Biochemist: How does an antibody grip a site that mixes exposed hydrophobic side chains, acidic groups and a glycine-rich tail offering little but backbone? The target is ThiS, a bacterial thiamine biosynthesis protein, and the binder is an Fv.

Target: MISVRINGEQKTIEQSNVAELIEALGYAPDKVAVECNMVILGRNLWSGTTLRDGDILEIIGFVGGG

Starting Fv: VH: QVQLVQSGAEVKKPGSSVKVSCRASGGRFYLHVISWVRQAPGQGLEWMGGIVTVFDTIHYAQKFQGRVTITADASTSTAYMELSSLRSEDTAVYYCARSGDPGKTRIVRFGQSLAYWGQGTLVTVSS VL: AIRMTQSPSSVSASVGDRVTITCRASQSISSYLAWYQQKPGKAPKLLIYSASSLQSGVPSRFSGSGSGTDFTLTISSLQPEDFATYYCQQYGSDAITFGPGTKVDIK

Folding the sequences together gives this model.
Amino acid sequence: MISVRINGEQKTIEQSNVAELIEALGYAPDKVAVECNMVILGRNLWSGTTLRDGDILEIIGFVGGG
Amino acid sequence: QVQLVQSGAEVKKPGSSVKVSCRASGGRFYLHVISWVRQAPGQGLEWMGGIVTVFDTIHYAQKFQGRVTITADASTSTAYMELSSLRSEDTAVYYCARSGDPGKTRIVRFGQSLAYWGQGTLVTVSS
Amino acid sequence: AIRMTQSPSSVSASVGDRVTITCRASQSISSYLAWYQQKPGKAPKLLIYSASSLQSGVPSRFSGSGSGTDFTLTISSLQPEDFATYYCQQYGSDAITFGPGTKVDIK
């Protein structure tokens, strides 16, 4: 449906918002952070953030005791 | 180009606190570990702790637990280290340092090499 | 915490010499080991990460090897600008630690 770049790779996706995309990609929501178009996007904003053709996303995981 | 610019030298009395700032530019502040490392005159390097701002997660070295507070302000791309109950043996140069880019895996952890360093902040504790 | 040792504590060498510095961890850190160069009055500079990977902009005369607990930094042909103190650093755990340093003096 639309073309976006995720972690440096071009992908064609059907999802309409960031929350749907994170779920579709199989990430645990509490284990990742999302940057959309150079802006860190708080998890509370994912479902309200519409994905558009040409969006650039970085999805960052954290591993560690804290 | 990644730069870390620290606040200026400070002279403090025993028992007081100091707060050193570290402003990052030329990179994505959120995506990295910012660590604090000190070096007493003529001594080696000593890690104090680090912060990952995007996960709001902090890890302190056991030696400094209870005396050090590490914070960050994402709106200004600035990390802070505050050391309380200062003693003469806390006289040192305090460095901030940043991990390198996470690479294709996009995984961040506290255990990292330190690719970029601030210029250092001399803190002198004397009566 | 993982304790790091370095050997020798200091070395005097001539320009052109091969210099070898060793670093030992108190427990296995796999290949999570970095080497730094520090000159007087300056911040440390990353030379090697992941035990053997050369940081961008670092001369090829520097190399690193080892895994587990025993690691080596080698300077194949010492140059005048290599007069410095060298530190190893483990990052095999969330609490990183540094070795005590090795001072390289030009003879």

Structural biologist: The structures and outcomes here all come from prediction, so they are plausible guesses rather than measurements. H: and L: mark heavy- and light-chain residues, numbered sequentially along each chain; unprefixed residues belong to ThiS. Each candidate is compared with the reference, the best design so far.

Biochemist: What happens with H:Phe55→Ile/H:Val108→Gly?

Structural biologist: It scores below the reference, with no reliable pose. In the reference, H:Phe55 in CDR-H2 rests on Val32, Ala33, Ile60, Gly61 and Phe62, while H:Val108 in CDR-H3 pairs its backbone with Gly61 and Val63. Isoleucine may cover too little, or glycine may loosen that pairing.

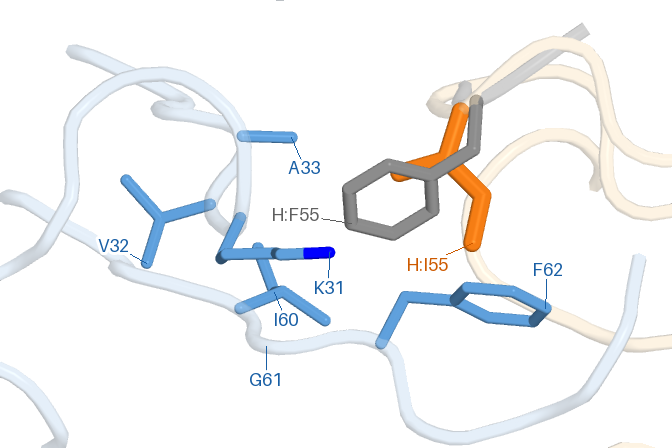
H:Phe55→Ile, overlaid on the earlier pose near Val32, Ala33 and Phe62, with the old side chain gray, the new one orange and the target blue. Here and below, any dashes link polar atoms that lie close in one sampled model; the discussion ignores those that don't recur across predictions.

Biochemist: And H:Val52→Leu/H:Arg109→His?

Structural biologist: The score is about level. Both positions go from grazing the target to packing, leucine against Phe62 and histidine against Val63. However, H:Val54, H:Phe55 and H:Val108 each lose some packing, perhaps cancelling the gain.

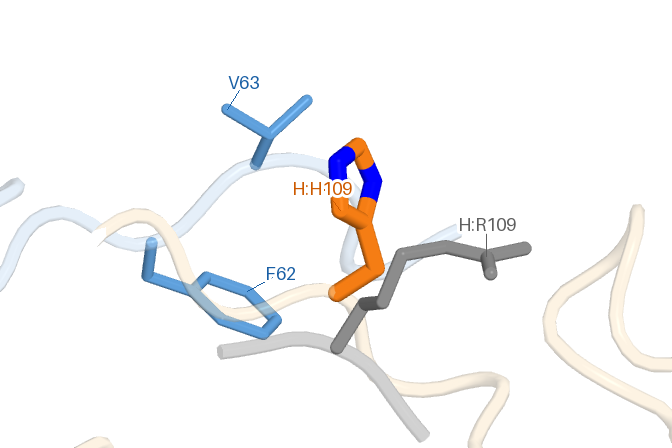
H:Arg109→His beside Phe62 and Val63.

Biochemist: What about H:Arg28→Lys/H:Phe55→Val/H:Val108→Arg/H:Arg109→Ile?

Structural biologist: Predicted binding is far weaker, and the pose is uncertain. The edits alter the CDR-H1 salt bridge to Glu35, shrink the aromatic residue and put a charge where valine meets Ile60 and Phe62. Any of these could contribute.

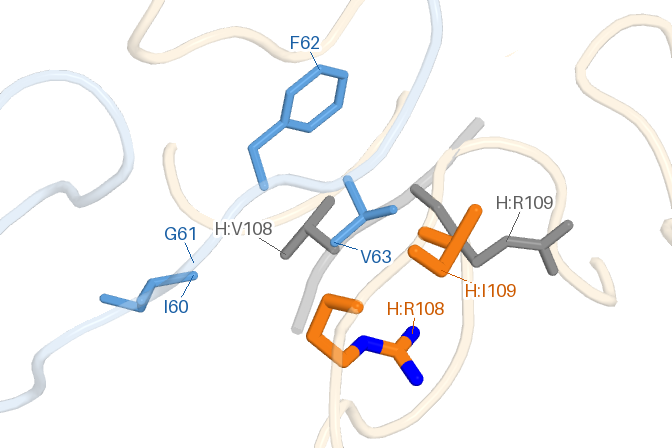
H:Val108→Arg/H:Arg109→Ile, overlaid on the earlier pose beside Ile60, Phe62 and Val63.

Biochemist: How does H:Arg106→Gly fare in CDR-H3?

Structural biologist: It roughly ties with the reference. Arginine's salt bridge to Glu58 and its contacts with Asn7 and Ile60 vanish, but the backbone hydrogen bond to Gly61 survives. H:Lys104 gains a backbone hydrogen bond with Asn7, which may compensate. That salt bridge seems dispensable here.

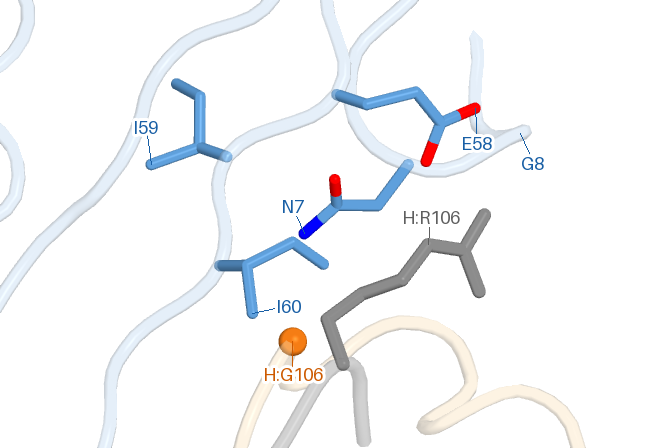
H:Arg106→Gly near Asn7, Glu58 and Ile60.

Biochemist: Next is H:Leu31→Ser/H:Ile107→Leu/H:Arg109→Tyr/L:Asp94→Ala.

Structural biologist: It is inferior by the score and cannot be placed confidently. Serine offers Ile60 less nonpolar surface, leucine reshapes the side chain against Gly61 and Val63, and alanine cannot make aspartate's hydrogen bond to the Gly65 backbone. The causes remain entangled.

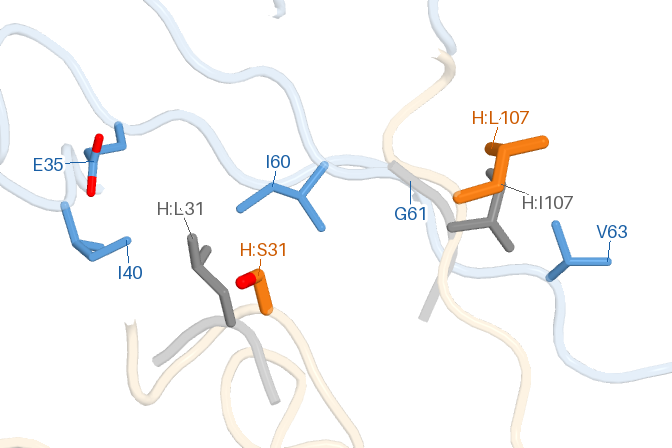
H:Ile107→Leu/H:Leu31→Ser near Ile60, Gly61 and Val63.

Biochemist: And H:Leu31→Phe/H:Ile58→Ser/H:His59→Arg/H:Phe110→Ser?

Structural biologist: Predicted binding hardly changes. H:Phe31 reaches beyond Ile60 to Glu35 and Glu58, and H:Ser110 keeps touching Phe62 while adding a backbone bond to Val63. The other edited positions stay peripheral. Meanwhile H:Val54 loses Ile40 and H:Thr57 loses Phe62, so contacts seem mostly redistributed.

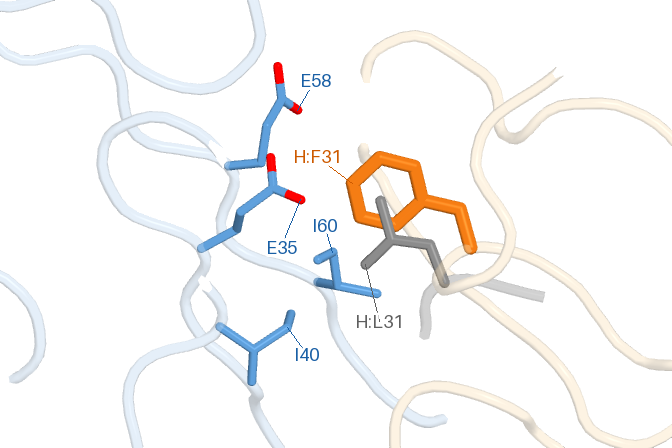
H:Leu31→Phe beside Glu35, Glu58 and Ile60.

Biochemist: What of H:Leu31→Ile/H:Lys104→Pro?

Structural biologist: This scores above the reference and replaces it. Isoleucine touches Ile60 as leucine does, and H:104 has no lasting contact either way. Elsewhere, H:Phe110 gains a backbone bond to Val63, H:Val52 meets Phe62 and L:Asp94 meets Gly64, though H:Phe55 loses Gly61. Proline might stiffen CDR-H3 usefully, but neither edit is isolated.

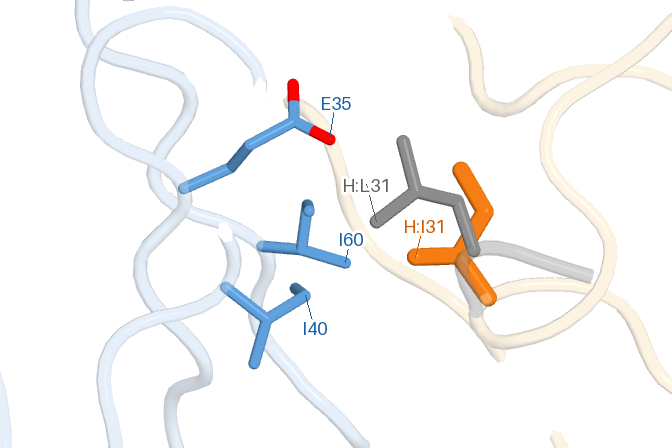
H:Leu31→Ile near Glu35, Ile40 and Ile60.

Biochemist: Then H:Phe55→Trp/H:Arg106→Trp/H:Phe110→Asn/L:Asp94→Tyr?

Structural biologist: It is expected to be a much weaker binder, with no dependable pose. The tryptophans may crowd the surfaces around Ala33 and Asn7, asparagine replaces a ring against Phe62, and tyrosine replaces the carboxylate that holds Gly65. No single edit can be blamed.

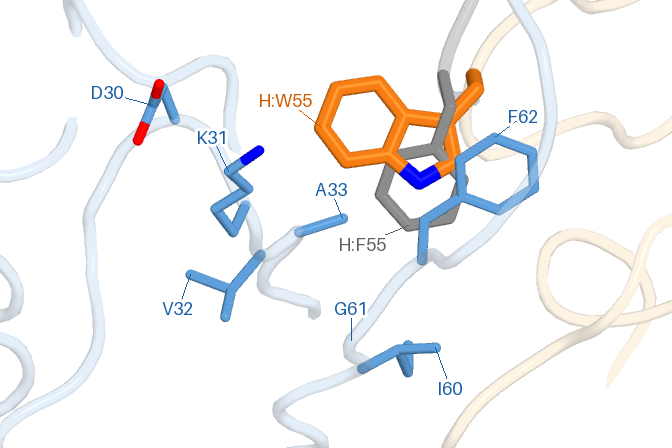
H:Phe55→Trp near Val32, Ala33, Ile60 and Phe62.

Biochemist: What does H:Pro102→Leu do in CDR-H3?

Structural biologist: Predicted binding is stronger, so it becomes the reference. Proline makes no stable contact, whereas leucine reaches Ile60, plausibly shielding that hydrophobic side chain from water. H:Phe55 regains Gly61, and the improvement comes despite losing the contacts just gained by H:Val52, H:Phe110 and L:Asp94.

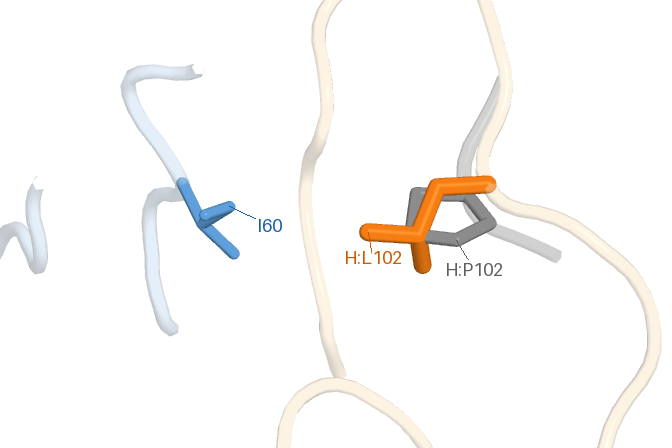
H:Pro102→Leu beside Ile60.

Biochemist: And H:Thr53→Ser/H:Thr57→Ala/H:Thr105→Asp/L:Gly92→Tyr?

Structural biologist: It is superior by the score, and all four edits carry forward. H:57 still lies against Phe62, H:105 still only brushes Asn7 and Ile59, and the other two have no steady contact. The contacts do not explain this gain.

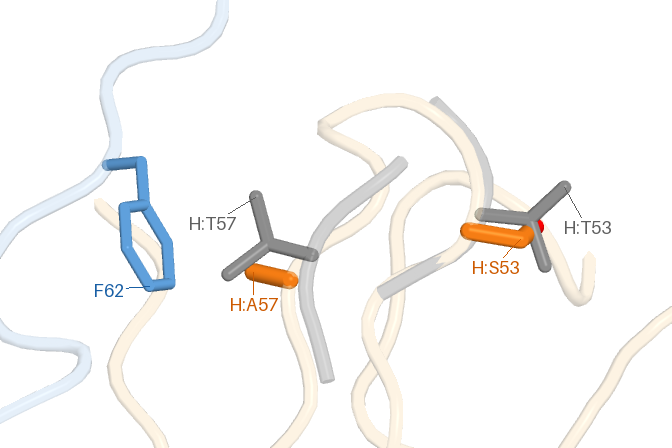
H:Thr57→Ala/H:Thr53→Ser near Phe62.

Biochemist: In CDR-L3, what about L:Tyr91→Asp/L:Ile96→Pro?

Structural biologist: The score stays about the same. Neither position engages ThiS before or after, which may be why such different chemistry is tolerated.

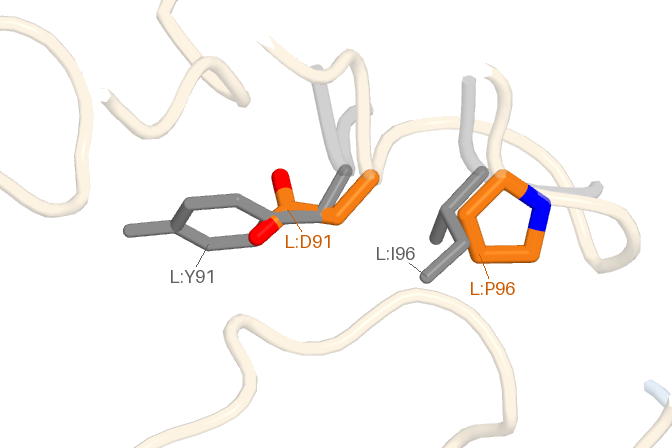
L:Tyr91→Asp/L:Ile96→Pro, with no target residue close enough to draw.

Biochemist: And L:Tyr91→Asp/L:Ala95→Ser?

Structural biologist: It scores level with the reference. Like the residues they replace, the new carboxylate and hydroxyl find no steady partner on ThiS.

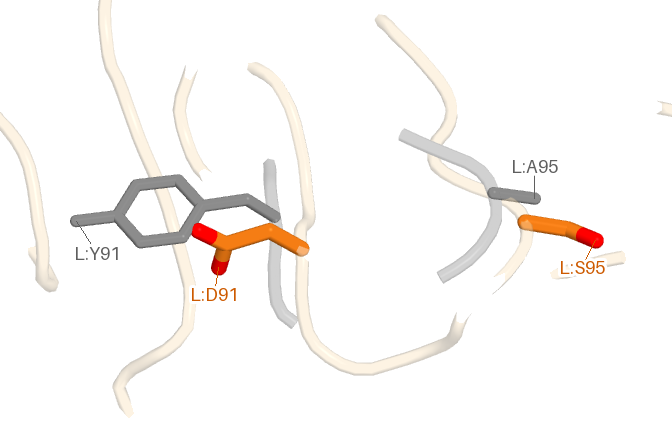
L:Tyr91→Asp/L:Ala95→Ser, with no target residue in range.

Biochemist: How does H:Phe55→Tyr fare?

Structural biologist: It is expected to be a weaker binder. Tyrosine adds hydrogen bonds to the backbones of Ala33 and Ile60, but stops packing against Val32 and Ile60, and H:Val54 loses Ala33. The new bonds apparently do not repay the lost nonpolar fit and the cost of taking a hydroxyl out of water.

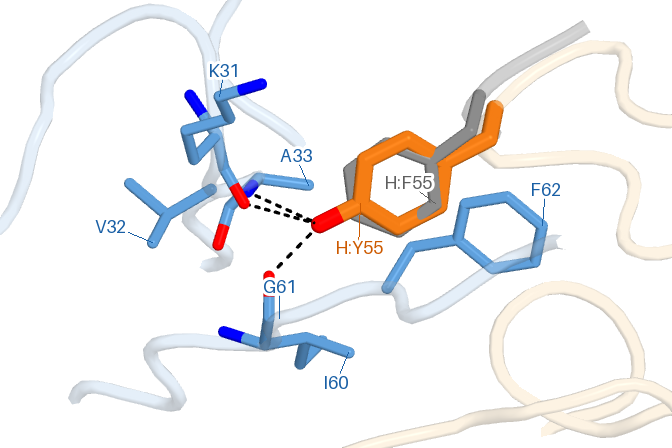
H:Phe55→Tyr among Val32, Ala33, Ile60 and Phe62.

Biochemist: What about L:Ala95→Ser/L:Ile96→Pro?

Structural biologist: Predicted binding is essentially unchanged. Both positions remain clear of the target, so this part of CDR-L3 seems to matter little.

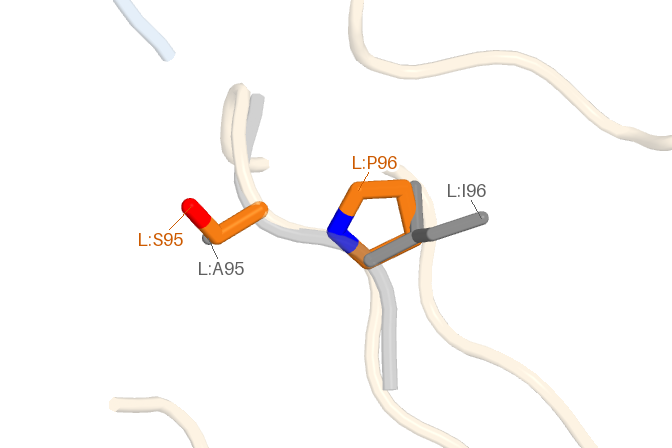
L:Ala95→Ser/L:Ile96→Pro, with no target residue nearby.

Biochemist: And H:Phe55→Met?

Structural biologist: That scores below the reference. Methionine keeps Val32 and Phe62 and reaches Lys31, but gives up Ala33, Ile60 and Gly61. Hydrophobicity alone seems insufficient: a flexible chain does not reproduce the flat ring's coverage.

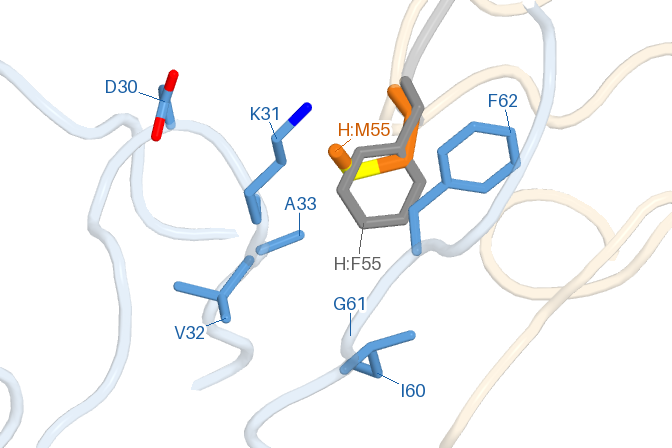
H:Phe55→Met near Lys31, Val32 and Phe62.

Biochemist: What follows from H:Tyr30→Ile/H:Arg106→Thr?

Structural biologist: It is far inferior by the score. In CDR-H1, isoleucine keeps Ile40 but loses the hydrogen bond that tyrosine makes to Glu35 in the current reference. Threonine retains the Gly61 backbone bond and adds one to Ile59, while losing Asn7, Glu58 and Ile60. Since glycine is tolerated at H:106 in the starting design, I suspect the tyrosine loss, though arginine may matter more in this background.

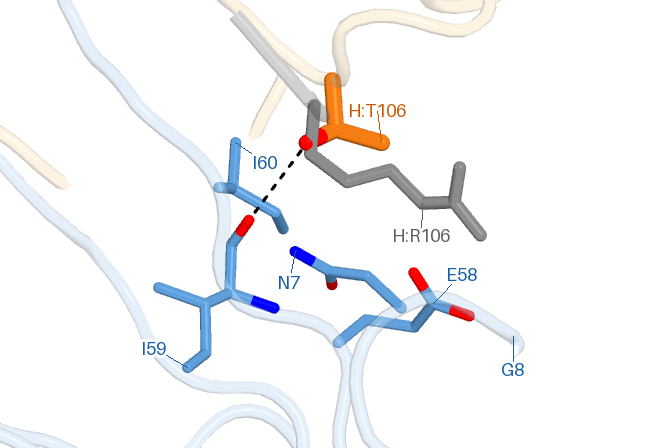
H:Arg106→Thr near Asn7, Glu58, Ile59 and Ile60.

Biochemist: And H:Tyr30→Trp/H:Leu102→Met?

Structural biologist: Predicted binding is weaker. Tryptophan still meets Ile40 and methionine still meets Ile60, but the bond to Glu35 disappears again. That suggests the tyrosine hydroxyl matters, although methionine may share the blame.

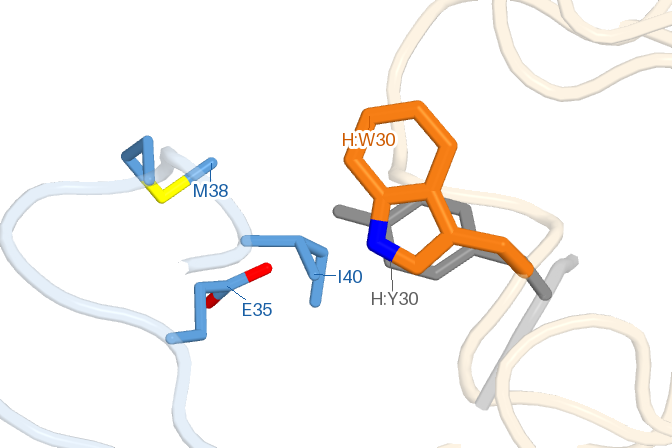
H:Tyr30→Trp beside Glu35, Met38 and Ile40.

Biochemist: Which design is best overall?

Structural biologist: The one carrying H:Leu31→Ile/H:Thr53→Ser/H:Thr57→Ala/H:Pro102→Leu/H:Lys104→Pro/H:Thr105→Asp/L:Gly92→Tyr. It scores far above the start, with a moderately confident predicted interface.

Final Fv: VH: QVQLVQSGAEVKKPGSSVKVSCRASGGRFYIHVISWVRQAPGQGLEWMGGIVSVFDAIHYAQKFQGRVTITADASTSTAYMELSSLRSEDTAVYYCARSGDLGPDRIVRFGQSLAYWGQGTLVTVSS VL: AIRMTQSPSSVSASVGDRVTITCRASQSISSYLAWYQQKPGKAPKLLIYSASSLQSGVPSRFSGSGSGTDFTLTISSLQPEDFATYYCQQYYSDAITFGPGTKVDIK

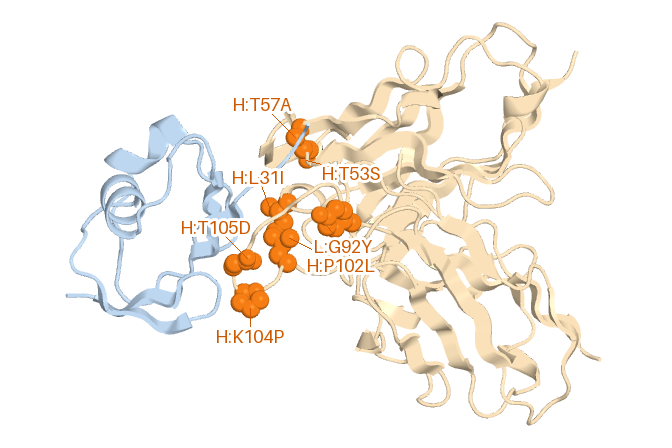
The final complex, with ThiS pale blue, the Fv pale orange and side chains that differ from the start as orange spheres.

Biochemist: So what does this target want from a binder?

Structural biologist: The predictions favor nonpolar coverage of Ala33, Ile60 and Phe62. The clearest evidence is for phenylalanine at H:55 and leucine at H:102, supported by contacts from H:Val54, H:Ala57 and H:Phe110. Along the tail, H:106 and H:Val108 pair with the backbone of Gly61 and Val63, H:Ile107 packs alongside, and L:Asp94 holds Gly65. At Glu35, the predictions favor H:Tyr30 as a hydrogen-bond donor beside the H:Arg28 salt bridge, though neither is changed alone.

They argue against making H:55 polar or flexible and, less certainly, against replacing H:Tyr30 or H:Val108. The edits at L:91, L:95 and L:96 offer no predicted gain, and extra hydrogen bonds need not help when they displace good packing.